The target is a DNA primase, or possibly one domain of it, the enzyme that makes short primers for DNA replication. The binder is a 78-residue miniprotein.

Target sequence: MMNGEELLLKAHLLSRGFDADRLRVVLGAGVATFYLWGFDGKLRGYQHYRPHAEKNCKNPKDARYFTRTTRPCLWGLEYLPSSGVVFVTESIFKAVALMNCGFNAVSALGSNIPADLWQQMSLLPYEWVCAGDNDKAGLKFSKTFTRGFVSNDLDELCEEEITYLARKFTR

Starting binder sequence: SLSALELQIEYARELAEQFKEGELSRKELEELFEQVAVNLEPYAEELRELVKKFAGGEITAEEFVERVKEIVEEYARS

Modelled complex:
Amino acid sequence: MMNGEELLLKAHLLSRGFDADRLRVVLGAGVATFYLWGFDGKLRGYQHYRPHAEKNCKNPKDARYFTRTTRPCLWGLEYLPSSGVVFVTESIFKAVALMNCGFNAVSALGSNIPADLWQQMSLLPYEWVCAGDNDKAGLKFSKTFTRGFVSNDLDELCEEEITYLARKFTR
Amino acid sequence: SLSALELQIEYARELAEQFKEGELSRKELEELFEQVAVNLEPYAEELRELVKKFAGGEITAEEFVERVKEIVEEYARS
Repeated sequence: MMNGEELLLKAHLLSRGFDADRLRVVLGAGVATFYLWGFDGKLRGYQHYRPHAEKNCKNPKDARYFTRTTRPCLWGLEYLPSSGVVFVTESIFKAVALMNCGFNAVSALGSNIPADLWQQMSLLPYEWVCAGDNDKAGLKFSKTFTRGFVSNDLDELCEEEITYLARKFTR
Repeated sequence: SLSALELQIEYARELAEQFKEGELSRKELEELFEQVAVNLEPYAEELRELVKKFAGGEITAEEFVERVKEIVEEYARS
């Protein structure tokens, strides 16, 4: 049985578009854990999300977001079809916003895609399309893709706005 | 589909297997296992000590996974 803290966290995730009944997550006391599977199908990392923590902490493990990986990872690989256009976002909630509108998406869990991650991505039968943030880091992120878009607060846009931005890349 | 608690047991099993096969260093095993400790907070220090014993060869992978299962079951009753 889920305790009260876990129920509040589940409701919070849903308010941000993340449905814990459809998407894999572990709910702890004030911390959600997102699993990160490597391209070999094995557990290669996780991200902790502490919605009530500060974005910057003296100990990084206590911050609102803390990511630990040992191999190249993307969040969301397990939800993809066998091929097609896949949007790449900087955060899980932005990837989920696209998924809720019927698009395929993953998150790089940041604005930097290192060369070894790009190498792994290039082996898969997807066209990787940028869905980055409209800020300095996101514009730099977008330059590593051949096409895509940037937006302000993608995860706060309505379905019609997200669809307008994304559908031109799936034809 | 596995409950969140059953998934912790399966994650512990997967990590133990990867370590035995030489795919993870001791540091990587402990860092990846940390999420289990965080998610079973009342037992976090016991779980951290458990993975160190496994990584140090004091207990087998089977003993490690069985103890994680026992802790998960105790957590579920509380």

The site is mainly a stretch of target strands bearing T33, Y35, W37, R44, Y46, H48 and R68. Its loops add nonpolar V26, L27 and L43 and positively charged R24, K42 and R71.

All structures and binding outcomes here come from a computer prediction, not from measurement. Each mutant is made from and compared with the incumbent, the leading design at that point. Substitutions always refer to the binder.

What does A4P do in the binder's first helix, where A4 has no lasting contact with the target?

Result: Predicted binding is reduced. The proline only grazes target V25 and V26. Elsewhere, binder L24 and L32 gain contacts, while binder Q18 leaves target K42. These mixed changes do not explain the decline.

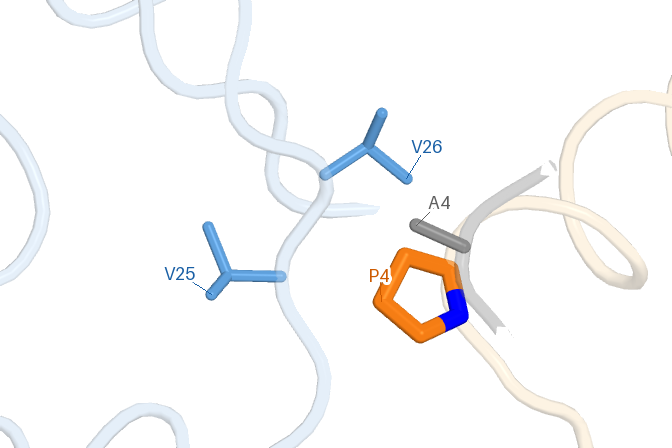
A4P beside target V25 and V26, with the old side chain gray, the new one orange and target residues blue. The close-ups each come from a single predicted structure, whose polar contacts are dashed; the text follows the consensus of the predictions, so the two can differ.

How do L7W, L24D, E28G and V38A fare together? L7 rests against target R24 and Y35, and L24 brushes target R44. E28 meets target T70 and forms a salt bridge with R71, while V38 lies against target V31 and H48.

Result: The calculation strongly disfavors this mutant and gives no reliable placement on the target. Added bulk at 7, a lost charge pair at 28 or reduced packing at 38 could each contribute.

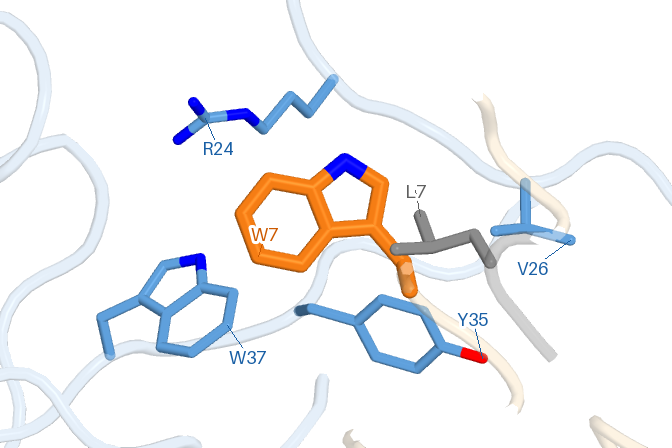
L7W with target R24, V26, Y35 and W37.

What about Q8M, E28Q, E34P and Y75L? Q8 contacts target V26 and hydrogen-bonds to Y35, and E28 pairs with target R71. E34 grazes target Y46, and Y75 hydrogen-bonds to target E6.

Result: It scores below the incumbent, and its binding geometry is uncertain. Proline within the second helix could disturb the backbone, but the loss of polar interactions is also a possible cause.

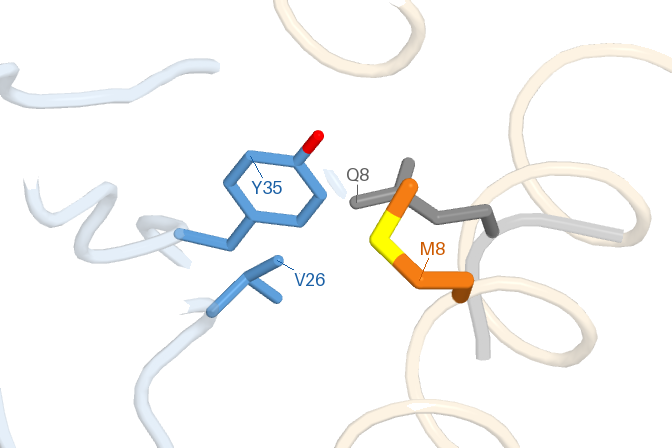
Q8M with target V26 and Y35.

What follows from E14A, at a first-helix glutamate that lightly touches target K42?

Result: Predicted binding is weaker, and the complex cannot be modelled with confidence. So light a contact explains little, though the acid may offer useful attraction to a positively charged region.

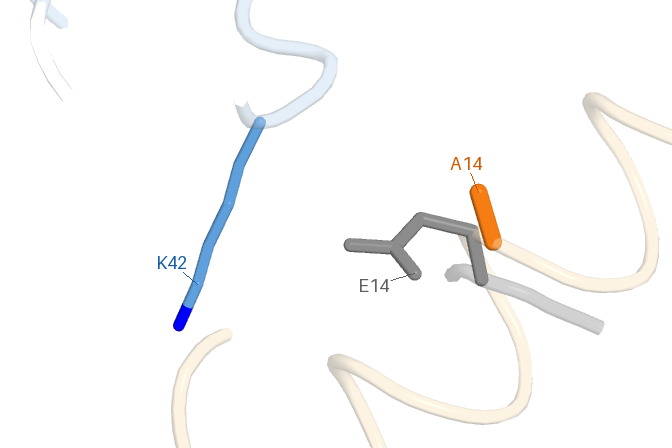
E14A near target K42.

What happens with A4P, Q35G, V36I and N39P? A4 and V36 have no persistent target contacts. Q35, in the second helix, lies across target T33, Y35 and Y46. N39, in the following loop, touches target V26 and hydrogen-bonds to T33.

Result: Predicted binding is greatly improved, and this mutant becomes the incumbent. The backbone of binder G35 hydrogen-bonds to target Y35, which binder I36 brushes. Binder P39 settles against target V26 and G28, while P4 grazes target V25 and V26. Removing the glutamine may let the helix approach the strands more closely. No single substitution can take the credit, though A4P's earlier showing suggests that the gain needs at least one of the others.

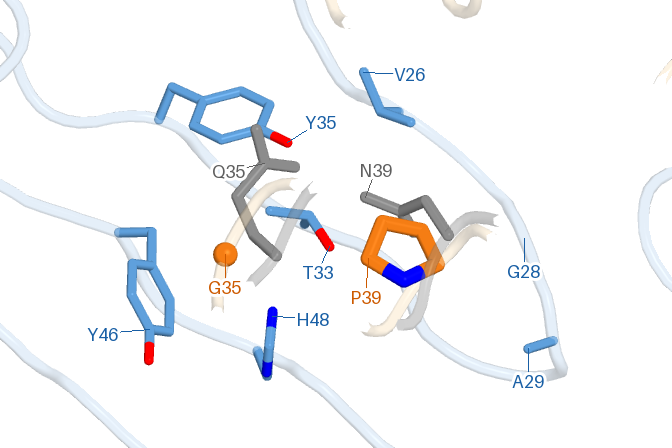
N39P and Q35G with target V26, G28, T33, Y35 and Y46.

What is the effect of Q8L, where the glutamine contacts target V26 and hydrogen-bonds to target Y35?

Result: The calculation favors it, and L8 is kept. Leucine lies against both target residues without the hydrogen bond. A nonpolar side chain probably suits this valine and aromatic ring better than an amide, which must shed water to be buried.

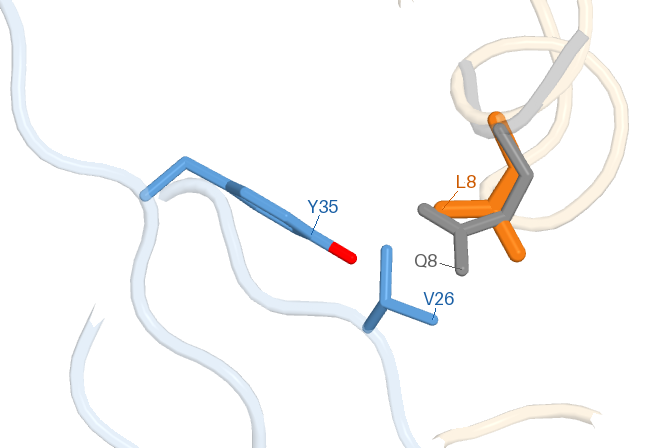
Q8L with target V26 and Y35.

How does the combination Y11L, L32F, I36L and P39V perform? Y11 sits against target Y35, W37 and L43, and L32 against target R44 and T70. I36 brushes target Y35, and P39 touches target V26.

Result: Predicted binding is much weaker. Binder L11 no longer reaches target W37, L36 grazes target Y46 instead of Y35, and V39 stays by target V26. Binder F32 spreads onto target G45, Y46 and R68, yet binder E23 loses its salt bridge to target K42. Wider contact at one position evidently need not mean a better overall fit.

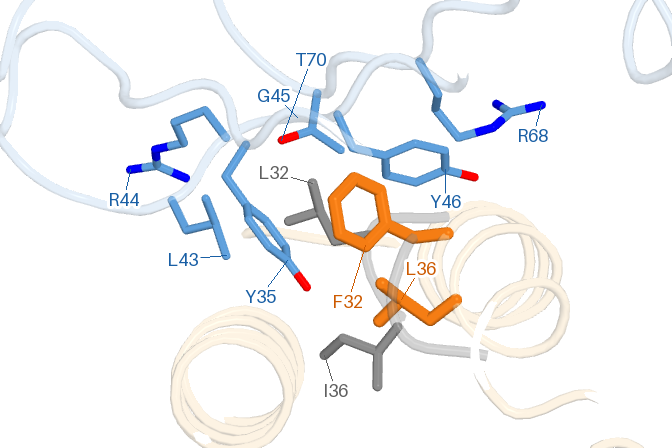
L32F and I36L with target Y35, R44, G45, Y46, R68 and T70.

What comes of L8F, E28K, L32V and Y75Q? L8 contacts target V26 and Y35, and E28 pairs with target R71. L32 rests on target R44 and T70, and Y75 hydrogen-bonds to target E6.

Result: The set is predicted to be very harmful, and the binder shifts. Its K28 places a positive charge near target R68, F8 and V32 make only glancing contacts, and Q75 loses steady contact. The hydrogen bond from binder G35 also disappears. Repulsion and looser packing are both plausible causes.

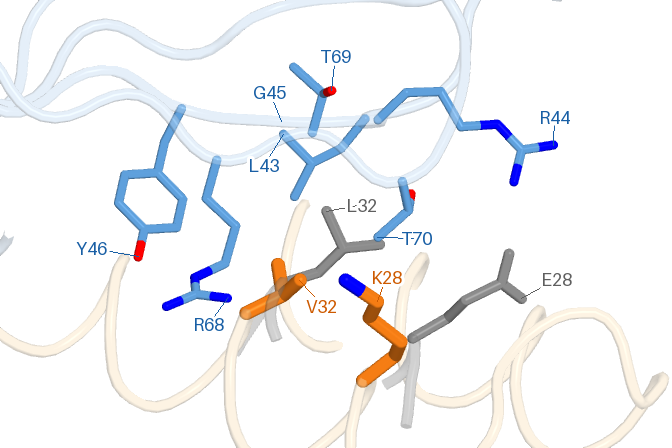
L32V and E28K with target R44, Y46, R68 and T70.

What does E31Y do, at a second-helix glutamate that forms a salt bridge with target R68?

Result: Predicted binding is essentially unchanged, and the incumbent keeps E31. The tyrosine lies against target R68 and T70. Either this packing compensates for the lost charge pair, or the pair contributes little.

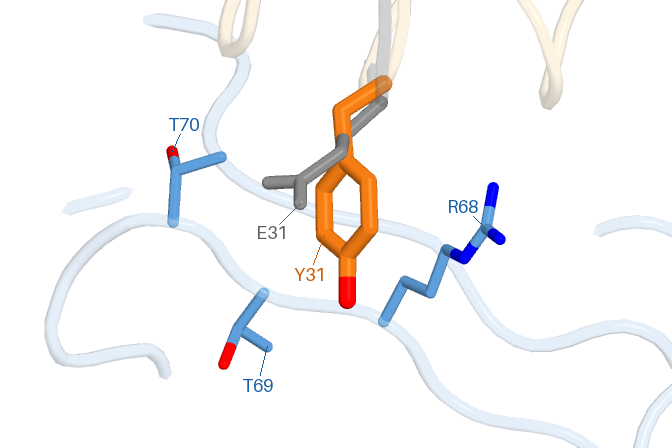
E31Y with target R68, T69 and T70.

Where do L8I, E28Q, V38Y and P39D lead? L8 touches target V26 and Y35, and E28 meets target T70 and R71. V38 rests against target H48, and P39 against target V26.

Result: This mutant scores far below the incumbent, with no dependable model of the complex. An acid beside a nonpolar valine, crowding at 38 and the neutralized charge at 28 are all candidates, but none is isolated.

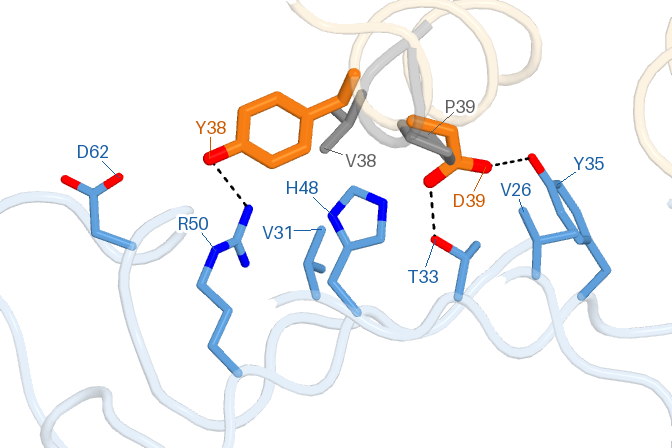
P39D and V38Y with target V26, V31, T33 and H48.

What about K27G, at a second-helix lysine with no regular target partner?

Result: The substitution is predicted to be harmless but brings no gain, so K27 stays. Glycine makes no lasting contact either, suggesting that this side chain matters little to the interface.

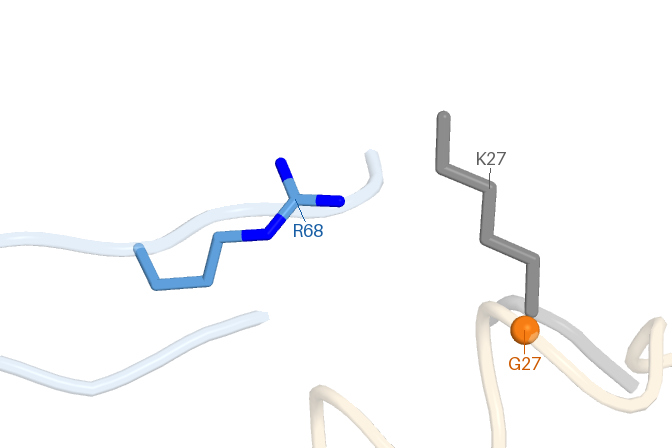
K27G shown with target R68.

What happens with L8A, where the leucine lies against target V26 and Y35?

Result: Predicted binding is stronger, and A8 is carried forward. Alanine keeps the contact with target V26 but not Y35. Binder P4 now rests against target V26 and L27, and binder L7 reaches target V25, although binder G35 loses its hydrogen bond to target Y35. A small nonpolar residue may let the first helix settle closer to this loop.

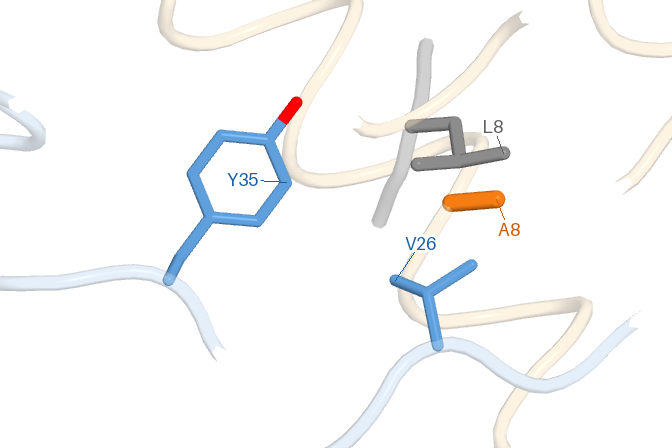
L8A with target V26 and Y35.

How do P4E, E23K, V38L and Y75I fare? P4 contacts target M2, V26 and L27. E23, in the loop between the first two helices, pairs with target K42 and makes a backbone hydrogen bond to R71. V38 touches target V31 and H48, while Y75 lies against target E6 and G28 and hydrogen-bonds to the backbone of A29.

Result: Predicted binding is sharply reduced. Binder E4 gains a salt bridge to target K10 but sits near the like-charged target D21, and binder K23 faces target K42. Binder L38 retains only target H48, and I75 merely grazes target E6. Charge clashes and lost packing probably outweigh the new pair.

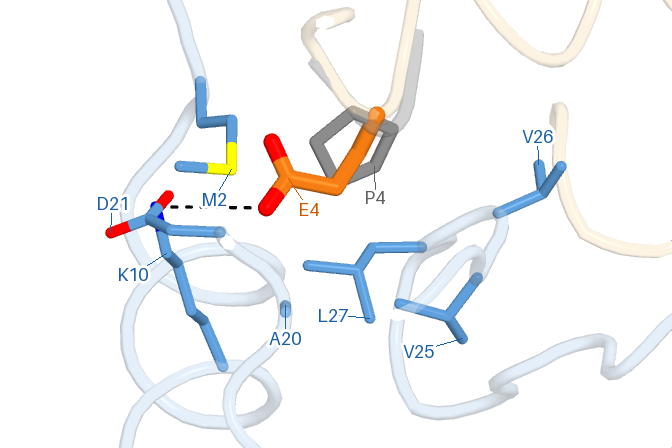
P4E with target M2, K10, D21, V26 and L27.

What is the effect of L7S, where the leucine rests against target R24, V25 and V26?

Result: It is predicted to be helpful, and S7 joins the incumbent. The serine only brushes target R24 and V25. Binder Y11 trades target W37 for R24, binder Q18 now hydrogen-bonds to the backbone of target L43 instead of to R44, and binder E23 gains a backbone hydrogen bond to R44. The benefit may come from this rearrangement more than from serine's own contacts.

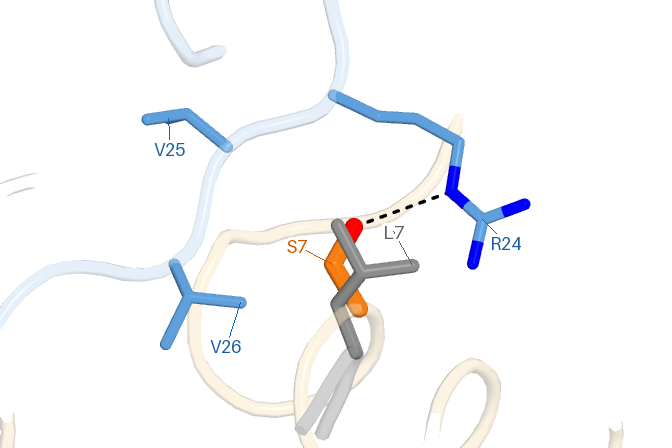
L7S with target R24, V25 and V26.

What does Y11S do, at a first-helix tyrosine that spans target R24, V26, Y35 and L43?

Result: The calculation disfavors it, and the binder adopts a different position. The serine hydrogen-bonds to the backbone of target L43 but cannot cover the same surface. The broad ring probably helps fix the binder's orientation.

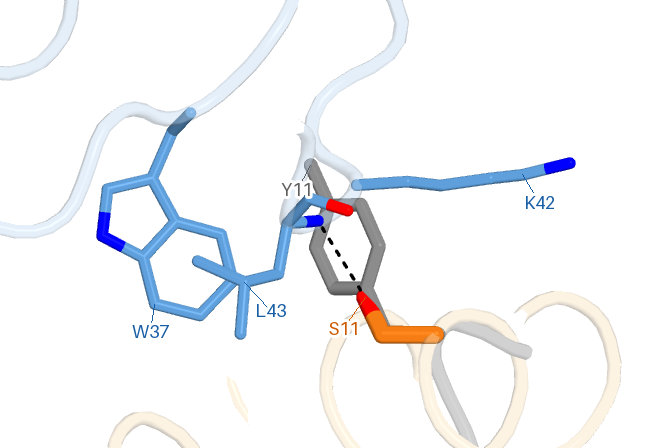
Y11S with target W37, K42 and L43, the old binder laid onto the new pose.

What follows from S7A, where the serine lightly touches target R24 and V25?

Result: Predicted binding is far weaker. Alanine grazes target V25 and V26. The hydrogen bonds from binder Q18 to target L43 and binder E23 to target R44 vanish, and binder Y75 no longer rests on target N3. Small size alone thus seems insufficient at 7. The hydroxyl may matter, though the local contacts do not show how.

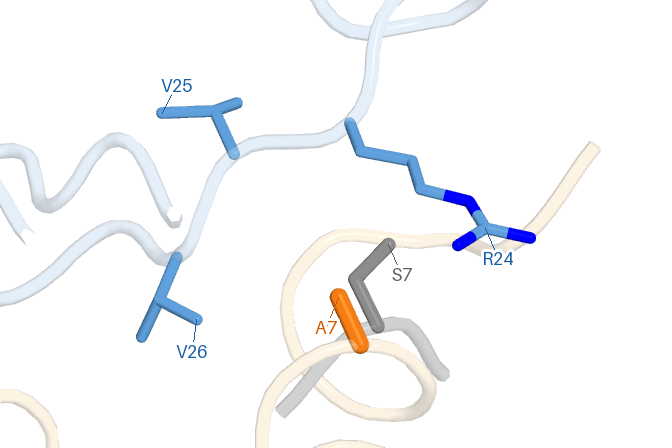
S7A with target R24, V25 and V26.

What comes of E23R, where the glutamate touches target K42 and forms a salt bridge and a backbone hydrogen bond with target R44?

Result: The mutant scores well below the incumbent, by a large margin. The arginine finds no stable partner and the binder shifts, with its P4 leaving target L27 and its A8 leaving target V26. A positive charge is probably repelled by this basic patch, as the earlier mutant containing E23K also suggests.

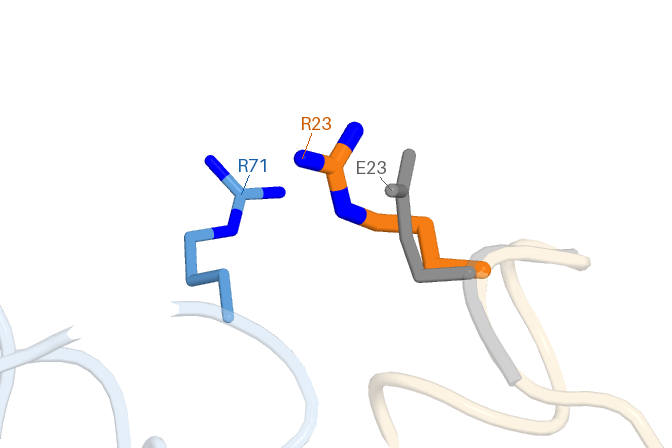
E23R with target R71, the old binder laid onto the new pose.

The best design overall carries A4P, L7S, Q8A, Q35G, V36I and N39P. Its predicted binding is far stronger than that of the starting binder, and its interface is modelled with confidence.

Final binder sequence: SLSPLESAIEYARELAEQFKEGELSRKELEELFEGIAVPLEPYAEELRELVKKFAGGEITAEEFVERVKEIVEEYARS

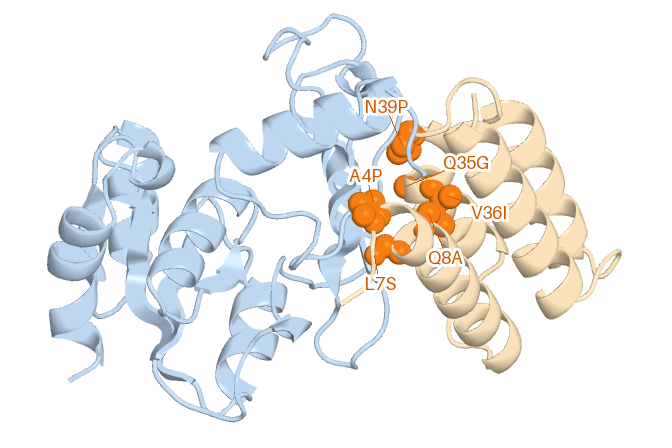
The final complex, with the target pale blue, the binder pale orange and side chains that differ from the start as orange spheres.

For this target, the predictions favor a first helix with serine at 7, a small nonpolar residue at 8 against target V26, and a broad aromatic side chain at 11 covering target R24, V26, Y35 and L43. They also favor an acid at binder position 23, beside target K42 and R44, and keeping binder E14. Binder positions 27 and 31 appear more tolerant.

Along the target's strands, the favored arrangement is binder G35, I36 and P39, introduced together with P4, so their separate contributions are unknown. Binder E28 against target R71, L32 against target R44 and T70, V38 against target H48, and Y75 against target N3, E6 and G28 also carry the modelled interface. These seem worth retaining, though they are only ever changed in groups.

The predictions argue against positive charge facing the target's basic patch, against shrinking binder Y11, and against treating alanine as a stand-in for serine at 7. They favor side chains that let the whole binder sit well over those that simply touch more of the target.